Tuning a minibinder against a NIPSNAP protein

The target is a NIPSNAP protein from Bacteroidota: MKNIKKGIIEIRTYHLKENSGKLFHKIINEKSIPMHKRWNICVLAYGNSITDQDSYFLVRHYQNIEEKKISQDSFYGSDEWKLGPRESIISFIENSIDIVIPFNKEIKTILINLNIK

The starting minibinder: MFFDEDLSEEERRLAIYALLLVIYFLGNREEYREFKDSHGISREELVEALRSFGFSDKQIEKILS

Predicted complex (target, then binder):
């Protein structure tokens, strides 16, 4: 039996306040991404749009929709989030659009190769 | 629930549109063109998909410029 593991990929897009994209990225990179690692949340790709610094993308992998909800409720509901980066991050966000697609290894490989790290 | 539905060819194309969006914005233009061409996606199809994701016409124009 090959590759039974299933999953979903969440593509979260942010529209940021004018001219805030560089500072937003600094905060995401220095505070949010390390917190994702501590919480064992798989981030496949993140960064500013090449064509618009005030557009931002965060791409994460979850096992399914239910685990995405549980994971995000725990992460964003945590004291670590609320007392840490929350205020600085949400102050820049004007709008967000989330897209959920199925996972497979080809998709994961594409997204990892885009990784800006 | 997205996963509880069998994926038709059309539903799989919507996932491809989402990947095109990410490749265009976080990758490079050659990867974008190669991926788009290999899946036979027209500009018109991508525009309609971006609208369905909730992007405004102004955002789409900026995305595809």
């Amino acid at each position: 039996m090959k590759n039974i593991k299933k999953g979903i990929i969440e593509i979260r897009t942010y529209h940021l306040k004018e001219n805030s994209g560089k500072l937003f990225h600094k905060i995401i990179n220095e505070k949010s991404i390390p917190m994702h690692k501590r919480w064992n949340i798989c981030v496949l790709a993140y960064g500013n749009s090449i064509t618009d610094q005030d557009s931002y993308f965060l791409v994460r992998h979850y096992q399914n929709i239910e685990e995405k909800k549980i994971s995000q409720d725990s992460f964003y509901g945590s004291d670590e989030w609320k007392l840490g980066p929350r205020e600085s991050i949400i102050s820049f966000i004007e709008n967000s659009i989330d897209i959920v697609i199925p996972f497979n290894k080809e998709i994961k490989t594409i997204l990892i190769n885009l990784n800006i790290k | 629930m997205f996963f509880d539905e069998d994926l038709s060819e059309e539903e799989r194309r919507l996932a491809i549109y989402a990947l095109l969006l990410v490749i265009y914005f976080l990758g490079n233009r050659e990867e974008y063109r190669e991926f788009k061409d290999s899946h036979g996606i027209s500009r018109e199809e991508l525009v309609e998909a971006l609208r369905s994701f909730g992007f405004s016409d102004k955002q789409i124009e900026k995305i595809l410029s």

Every structure and binding effect here is computed, not measured.

1. Problem: The binder's L21 and F25 lie against target F57, and F25 also meets target S49. Binder Q59 grazes target H15, while F2 has no lasting partner. What does F2R+L21R+F25Y+Q59T do? Solution: The variant is expected to be a much weaker binder, and cannot be placed reliably. Added polarity beside target F57 may be responsible. The starting design remains the template.

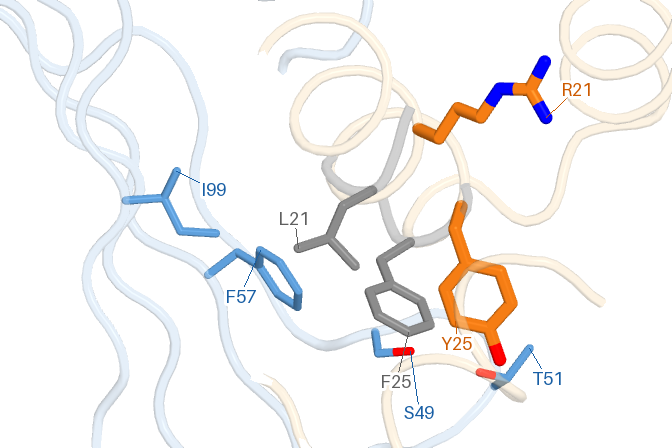
F25Y+L21R overlaid on the template's pose near target S49, T51, F57 and I99, with old side chains gray, new ones orange and target residues blue. Here and below, any dashes link polar atoms that lie close in one sampled model; the text goes by what most predictions agree on, which may be fewer bonds.

2. Problem: Binder I23 contacts target I110, and G27 brushes target I50 and L114. How does I23T+G27A fare? Solution: We expect a much weaker binder and drop it. Its placement is uncertain, but threonine plausibly serves this hydrophobic patch less well.

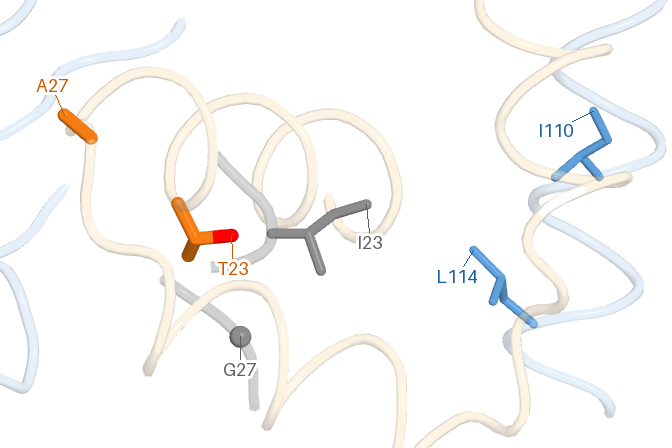
I23T+G27A beside target I110 and L114.

3. Problem: Binder F25 sits on target S49 and F57, F53 meets target I99, K62 forms a salt bridge with target D52, and F2 is unengaged. What follows from F2Y+F25Y+F53V+K62Y? Solution: A much weaker binder is expected, with no dependable binding mode. Removing the charge pair or shrinking F53 could each contribute. The template stands.

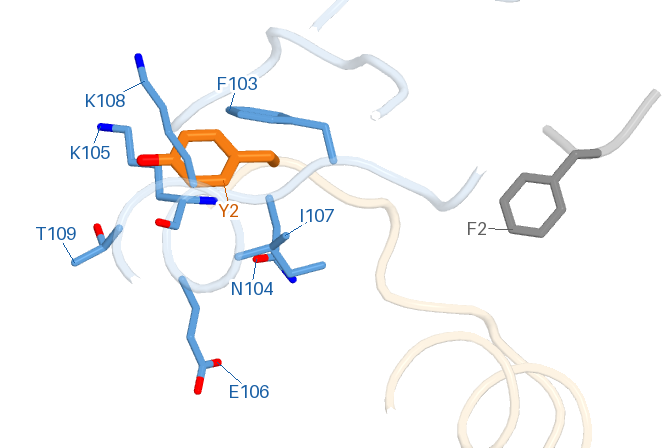
F2Y overlaid on the template's pose near target F103 to T109.

4. Problem: Binder L7 touches target P102. Besides its side-chain contacts, F25 makes a backbone hydrogen bond with target I50. What about L7W+F25M? Solution: This is expected to be a stronger binder and becomes the template. W7 extends to target N104 and I107, while M25 keeps the old contacts and adds target S55. Both the broad ring and the flexible chain may improve the fit.

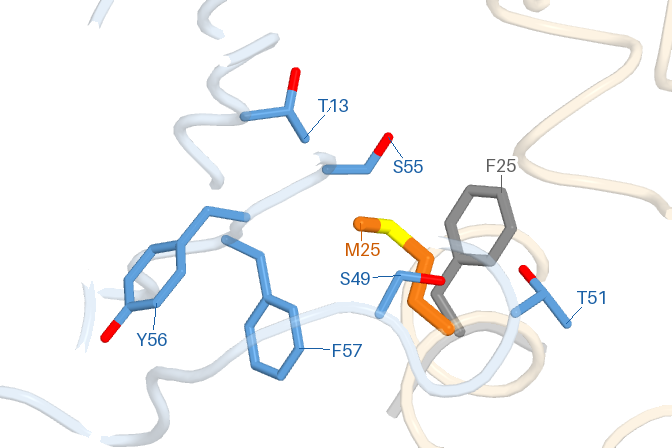
F25M among target S49, S55, Y56 and F57.

5. Problem: Binder E5 skims target N104, and A15 rests on target I101. Does E5D+A15L help or hurt? Solution: The pair is expected to make a weaker binder and is discarded. D5 loses touch. L15 still meets I101, but binder L19 leaves that residue and M25 leaves target S55, suggesting that leucine's bulk nudges the helix.

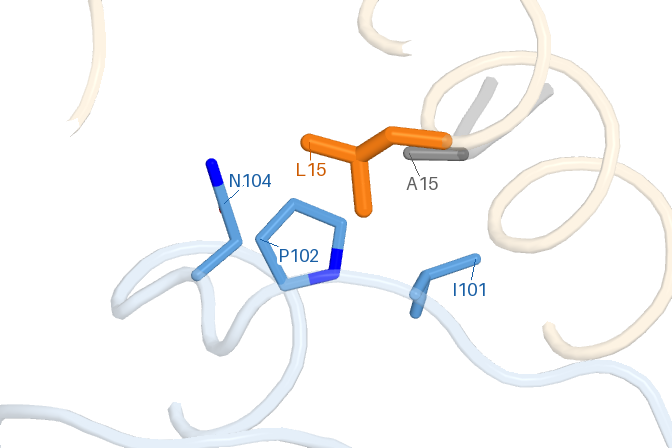
A15L near target I101, P102 and N104.

6. Problem: Binder L14 lightly touches target I99 to I101, and L21 now only grazes target T13 and I99. What comes of L14F+L21F? Solution: A weaker binder is expected, so the template holds. Both rings make fuller contact, but binder M25, E31 and F35 lose target S55, L114 and I110, respectively. Local bulk may compromise the fit elsewhere.

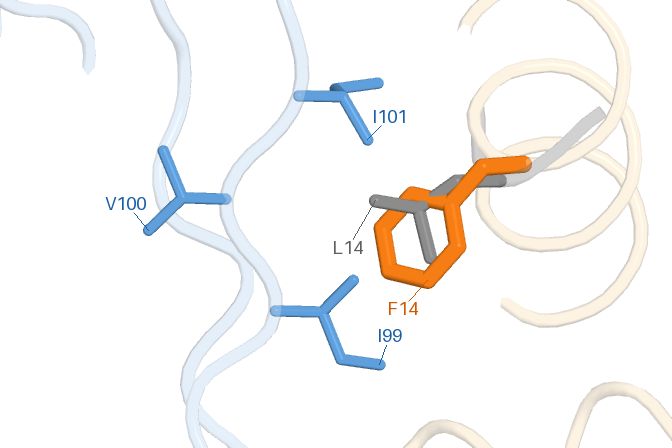
L14F beside target I99, V100 and I101.

7. Problem: Binder L19 lies against target I101 and I107, while K62 contacts target D52 and has a backbone-mediated hydrogen bond with target T51. How does L19Y+K62L perform? Solution: It is expected to be a much weaker binder and is set aside. The binder shifts, and neither new residue holds a contact. Tyrosine may fit poorly among the isoleucines, and leucine cannot complement D52's charge.

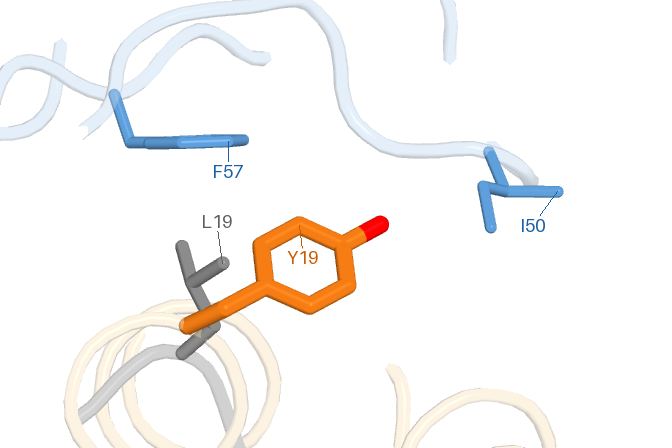
L19Y with the old binder overlaid on the new pose, showing target I50 and F57.

8. Problem: Binder F2 now contacts target I107, and Q59 touches target H15 and hydrogen-bonds to target N95. What does F2K+Q59L bring? Solution: We expect a weaker binder and keep the template. K2 gains backbone-mediated hydrogen bonds with target N104 and E106 but leaves I107. L59 retains H15 without bonding to N95. The gains apparently fail to cover the losses.

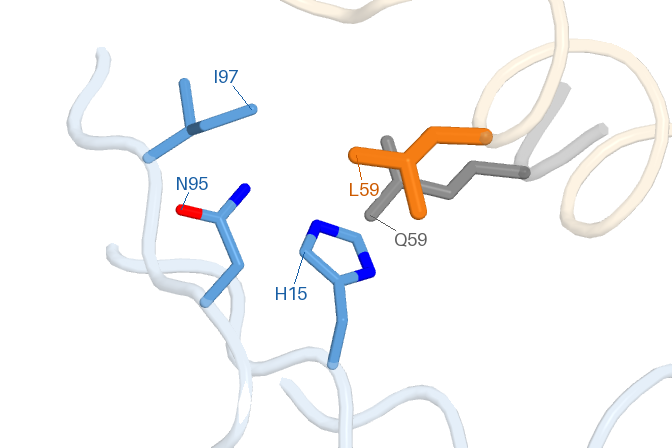
Q59L near target H15, N95 and I97.

9. Problem: Binder L14 makes only glancing contact with target I99, V100 and I101. What happens with L14K? Solution: This single replacement is expected to give a stronger binder, our new template. K14 hydrogen-bonds to the backbone of target V100, the likely source of the gain. Even a strand of hydrophobic residues offers polar backbone atoms.

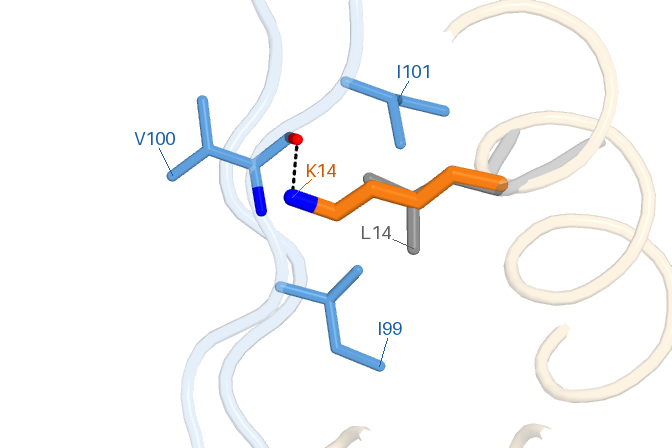
L14K beside target I99, V100 and I101.

10. Problem: Binder K14 bonds to target V100, M1 brushes target E106, I23 meets target L114, and F55 covers target T13 and I97. Where does M1F+K14G+I23T+F55E lead? Solution: The variant is expected to be a much weaker binder, lacks a credible placement and is dropped. Glycine cannot supply lysine's bond, and glutamate brings charge beside I97. Either could matter.

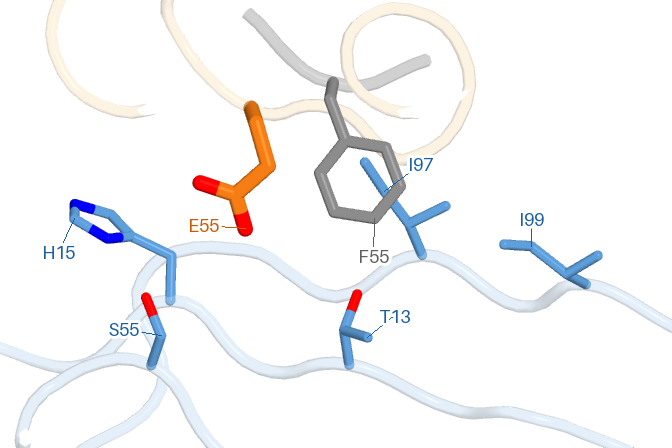
F55E overlaid on the template's pose near target T13, H15, I97 and I99.

11. Problem: Binder F55 rests against target T13 and I97. What does one added hydroxyl, F55Y, do? Solution: A weaker binder is expected, and the template is unchanged. Y55 keeps both contacts, adds target I99 and hydrogen-bonds to T13, so the contacts do not explain the result.

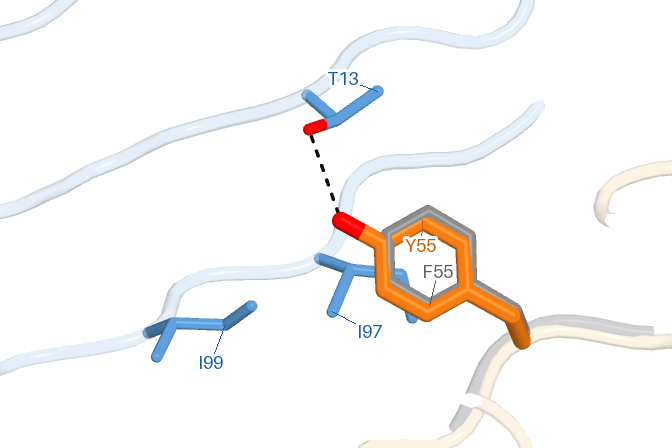
F55Y with target T13, I97 and I99.

12. Problem: Binder M25 touches target S49, S55 and F57, while R29 skims target I50 and T51. How does M25I+R29K compare? Solution: It is expected to be a much weaker binder, and we retain the template. I25 keeps the backbone bond to target I50 but loses S55, and K29 disengages. Branched isoleucine may lack methionine's reach.

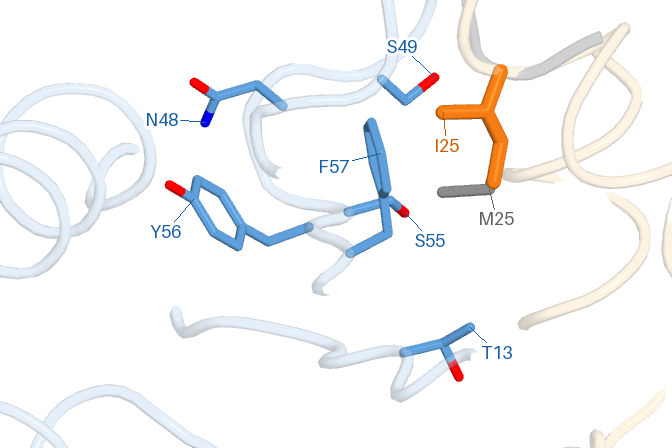
M25I among target S49, S55, Y56 and F57.

13. Problem: Binder A15 meets target I101, M25 sits by target F57, R29 grazes target I50 and T51, and Q59 touches target H15. What about A15L+M25K+R29I+Q59K? Solution: We expect a much weaker binder, with no trustworthy placement, and discard it. Bulk at 15 and a possibly buried charge at 25 are both suspects.

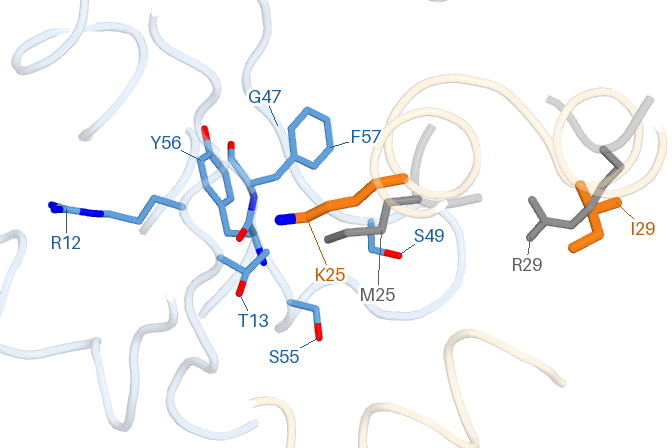
M25K+R29I overlaid on the template's pose near target T13, S49, S55 and F57.

14. Problem: Binder L26 contacts target F57 and L114, and F53 contacts target I99. What results from L26K+F53W? Solution: The pair is expected to yield a stronger binder and becomes the template. Both positions keep their partners, and binder K14 adds target I101. Lysine's hydrocarbon stem may stand in for leucine while tryptophan offers more surface, though their shares cannot be separated.

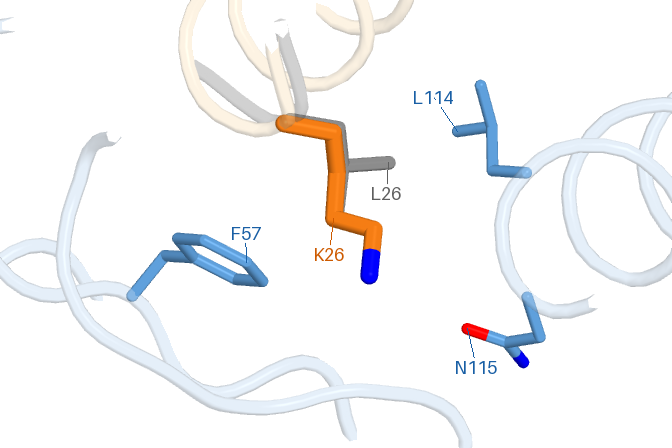
L26K near target F57, L114 and N115.

15. Problem: Binder F3 and E45 have no lasting partners. F55 now spans target T13, H15, I97 and I99, while I63 touches target S55 and has a backbone-mediated bond with target T51. How does F3L+E45D+F55Y+I63L fare? Solution: A stronger binder is expected, and it takes over as template. L3 and D45 stay unengaged, L63 loosens, and Y55 adds a hydrogen bond to T13. Elsewhere, binder E5 bonds to target N104 and M1 meets target I110. Given step 11, tyrosine's value may depend on its surroundings, or the other replacements may supply the gain.

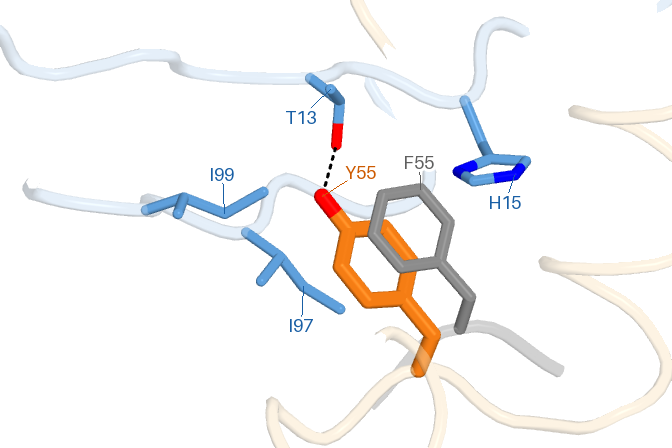
F55Y with target T13, H15, I97 and I99.

16. Problem: Binder M25 reaches target S49, S55, Y56 and F57, and W53 rests on target I99. What does M25I+W53V do? Solution: It is expected to be a much weaker binder, so the template stays. V53 still touches I99, but I25 loses S55 and Y56, and binder K14 loses its bond to target V100. Echoing step 12, isoleucine seems a poor fit, though the smaller valine may also contribute.

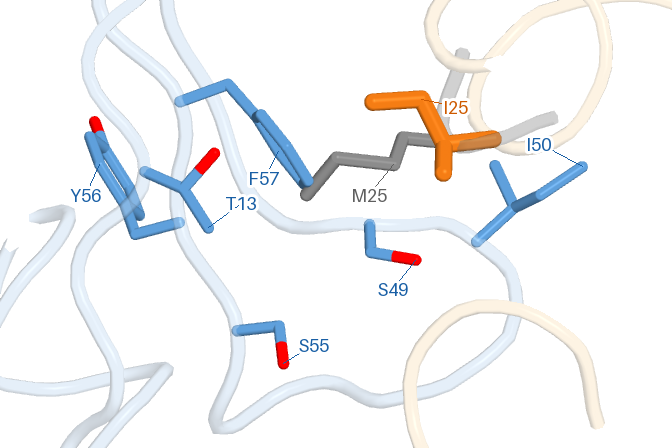
M25I among target S49, I50, S55, Y56 and F57.

17. Problem: Binder A15 sits against target I101. What follows from A15M? Solution: This replacement alone is expected to produce a much weaker binder and is not kept. M15 adds target I107, but binder F2 loses that residue and E5 loses target N104. The longer chain probably crowds the binder's N-terminus.

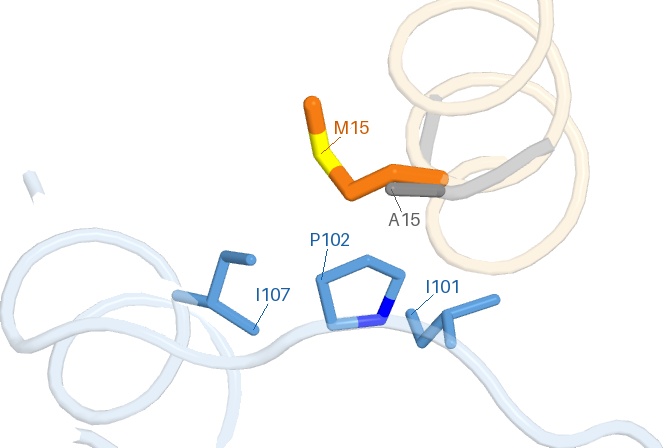
A15M near target I101, P102 and I107.

The best design comes from step 15 and is expected to be a much stronger binder than the start. It carries F3L+L7W+L14K+F25M+L26K+E45D+F53W+F55Y+I63L: MFLDEDWSEEERRKAIYALLLVIYMKGNREEYREFKDSHGISREDLVEALRSWGYSDKQIEKLLS

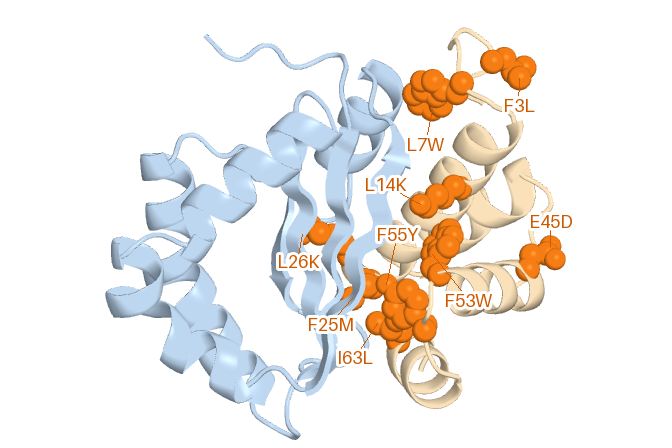
The final complex, with the target pale blue, the binder pale orange and side chains that differ from the start as orange spheres.

What does this target want? Along the binder's first helix, the predictions favor small alanine at 15 against target I101, lysine at 14 for the backbone of target V100, and flexible methionine at 25 beside target S49 and S55 to F57. Nonpolar L19 and I23 and the stem of K26 cover target I107, L114 and F57. Aromatic side chains are favored at binder 2 and 7, near target P102 to I107, and at 53 and 55, over target I97 and I99. Binder Q59 and K62 supply polar partners for target N95 and D52.

The predictions most directly discourage enlarging binder A15. With less certainty, since these came in combinations, they disfavor isoleucine, tyrosine or lysine at 25, threonine at 23, valine at 53, and giving up Q59 or K62. An added contact does not by itself signal stronger predicted binding.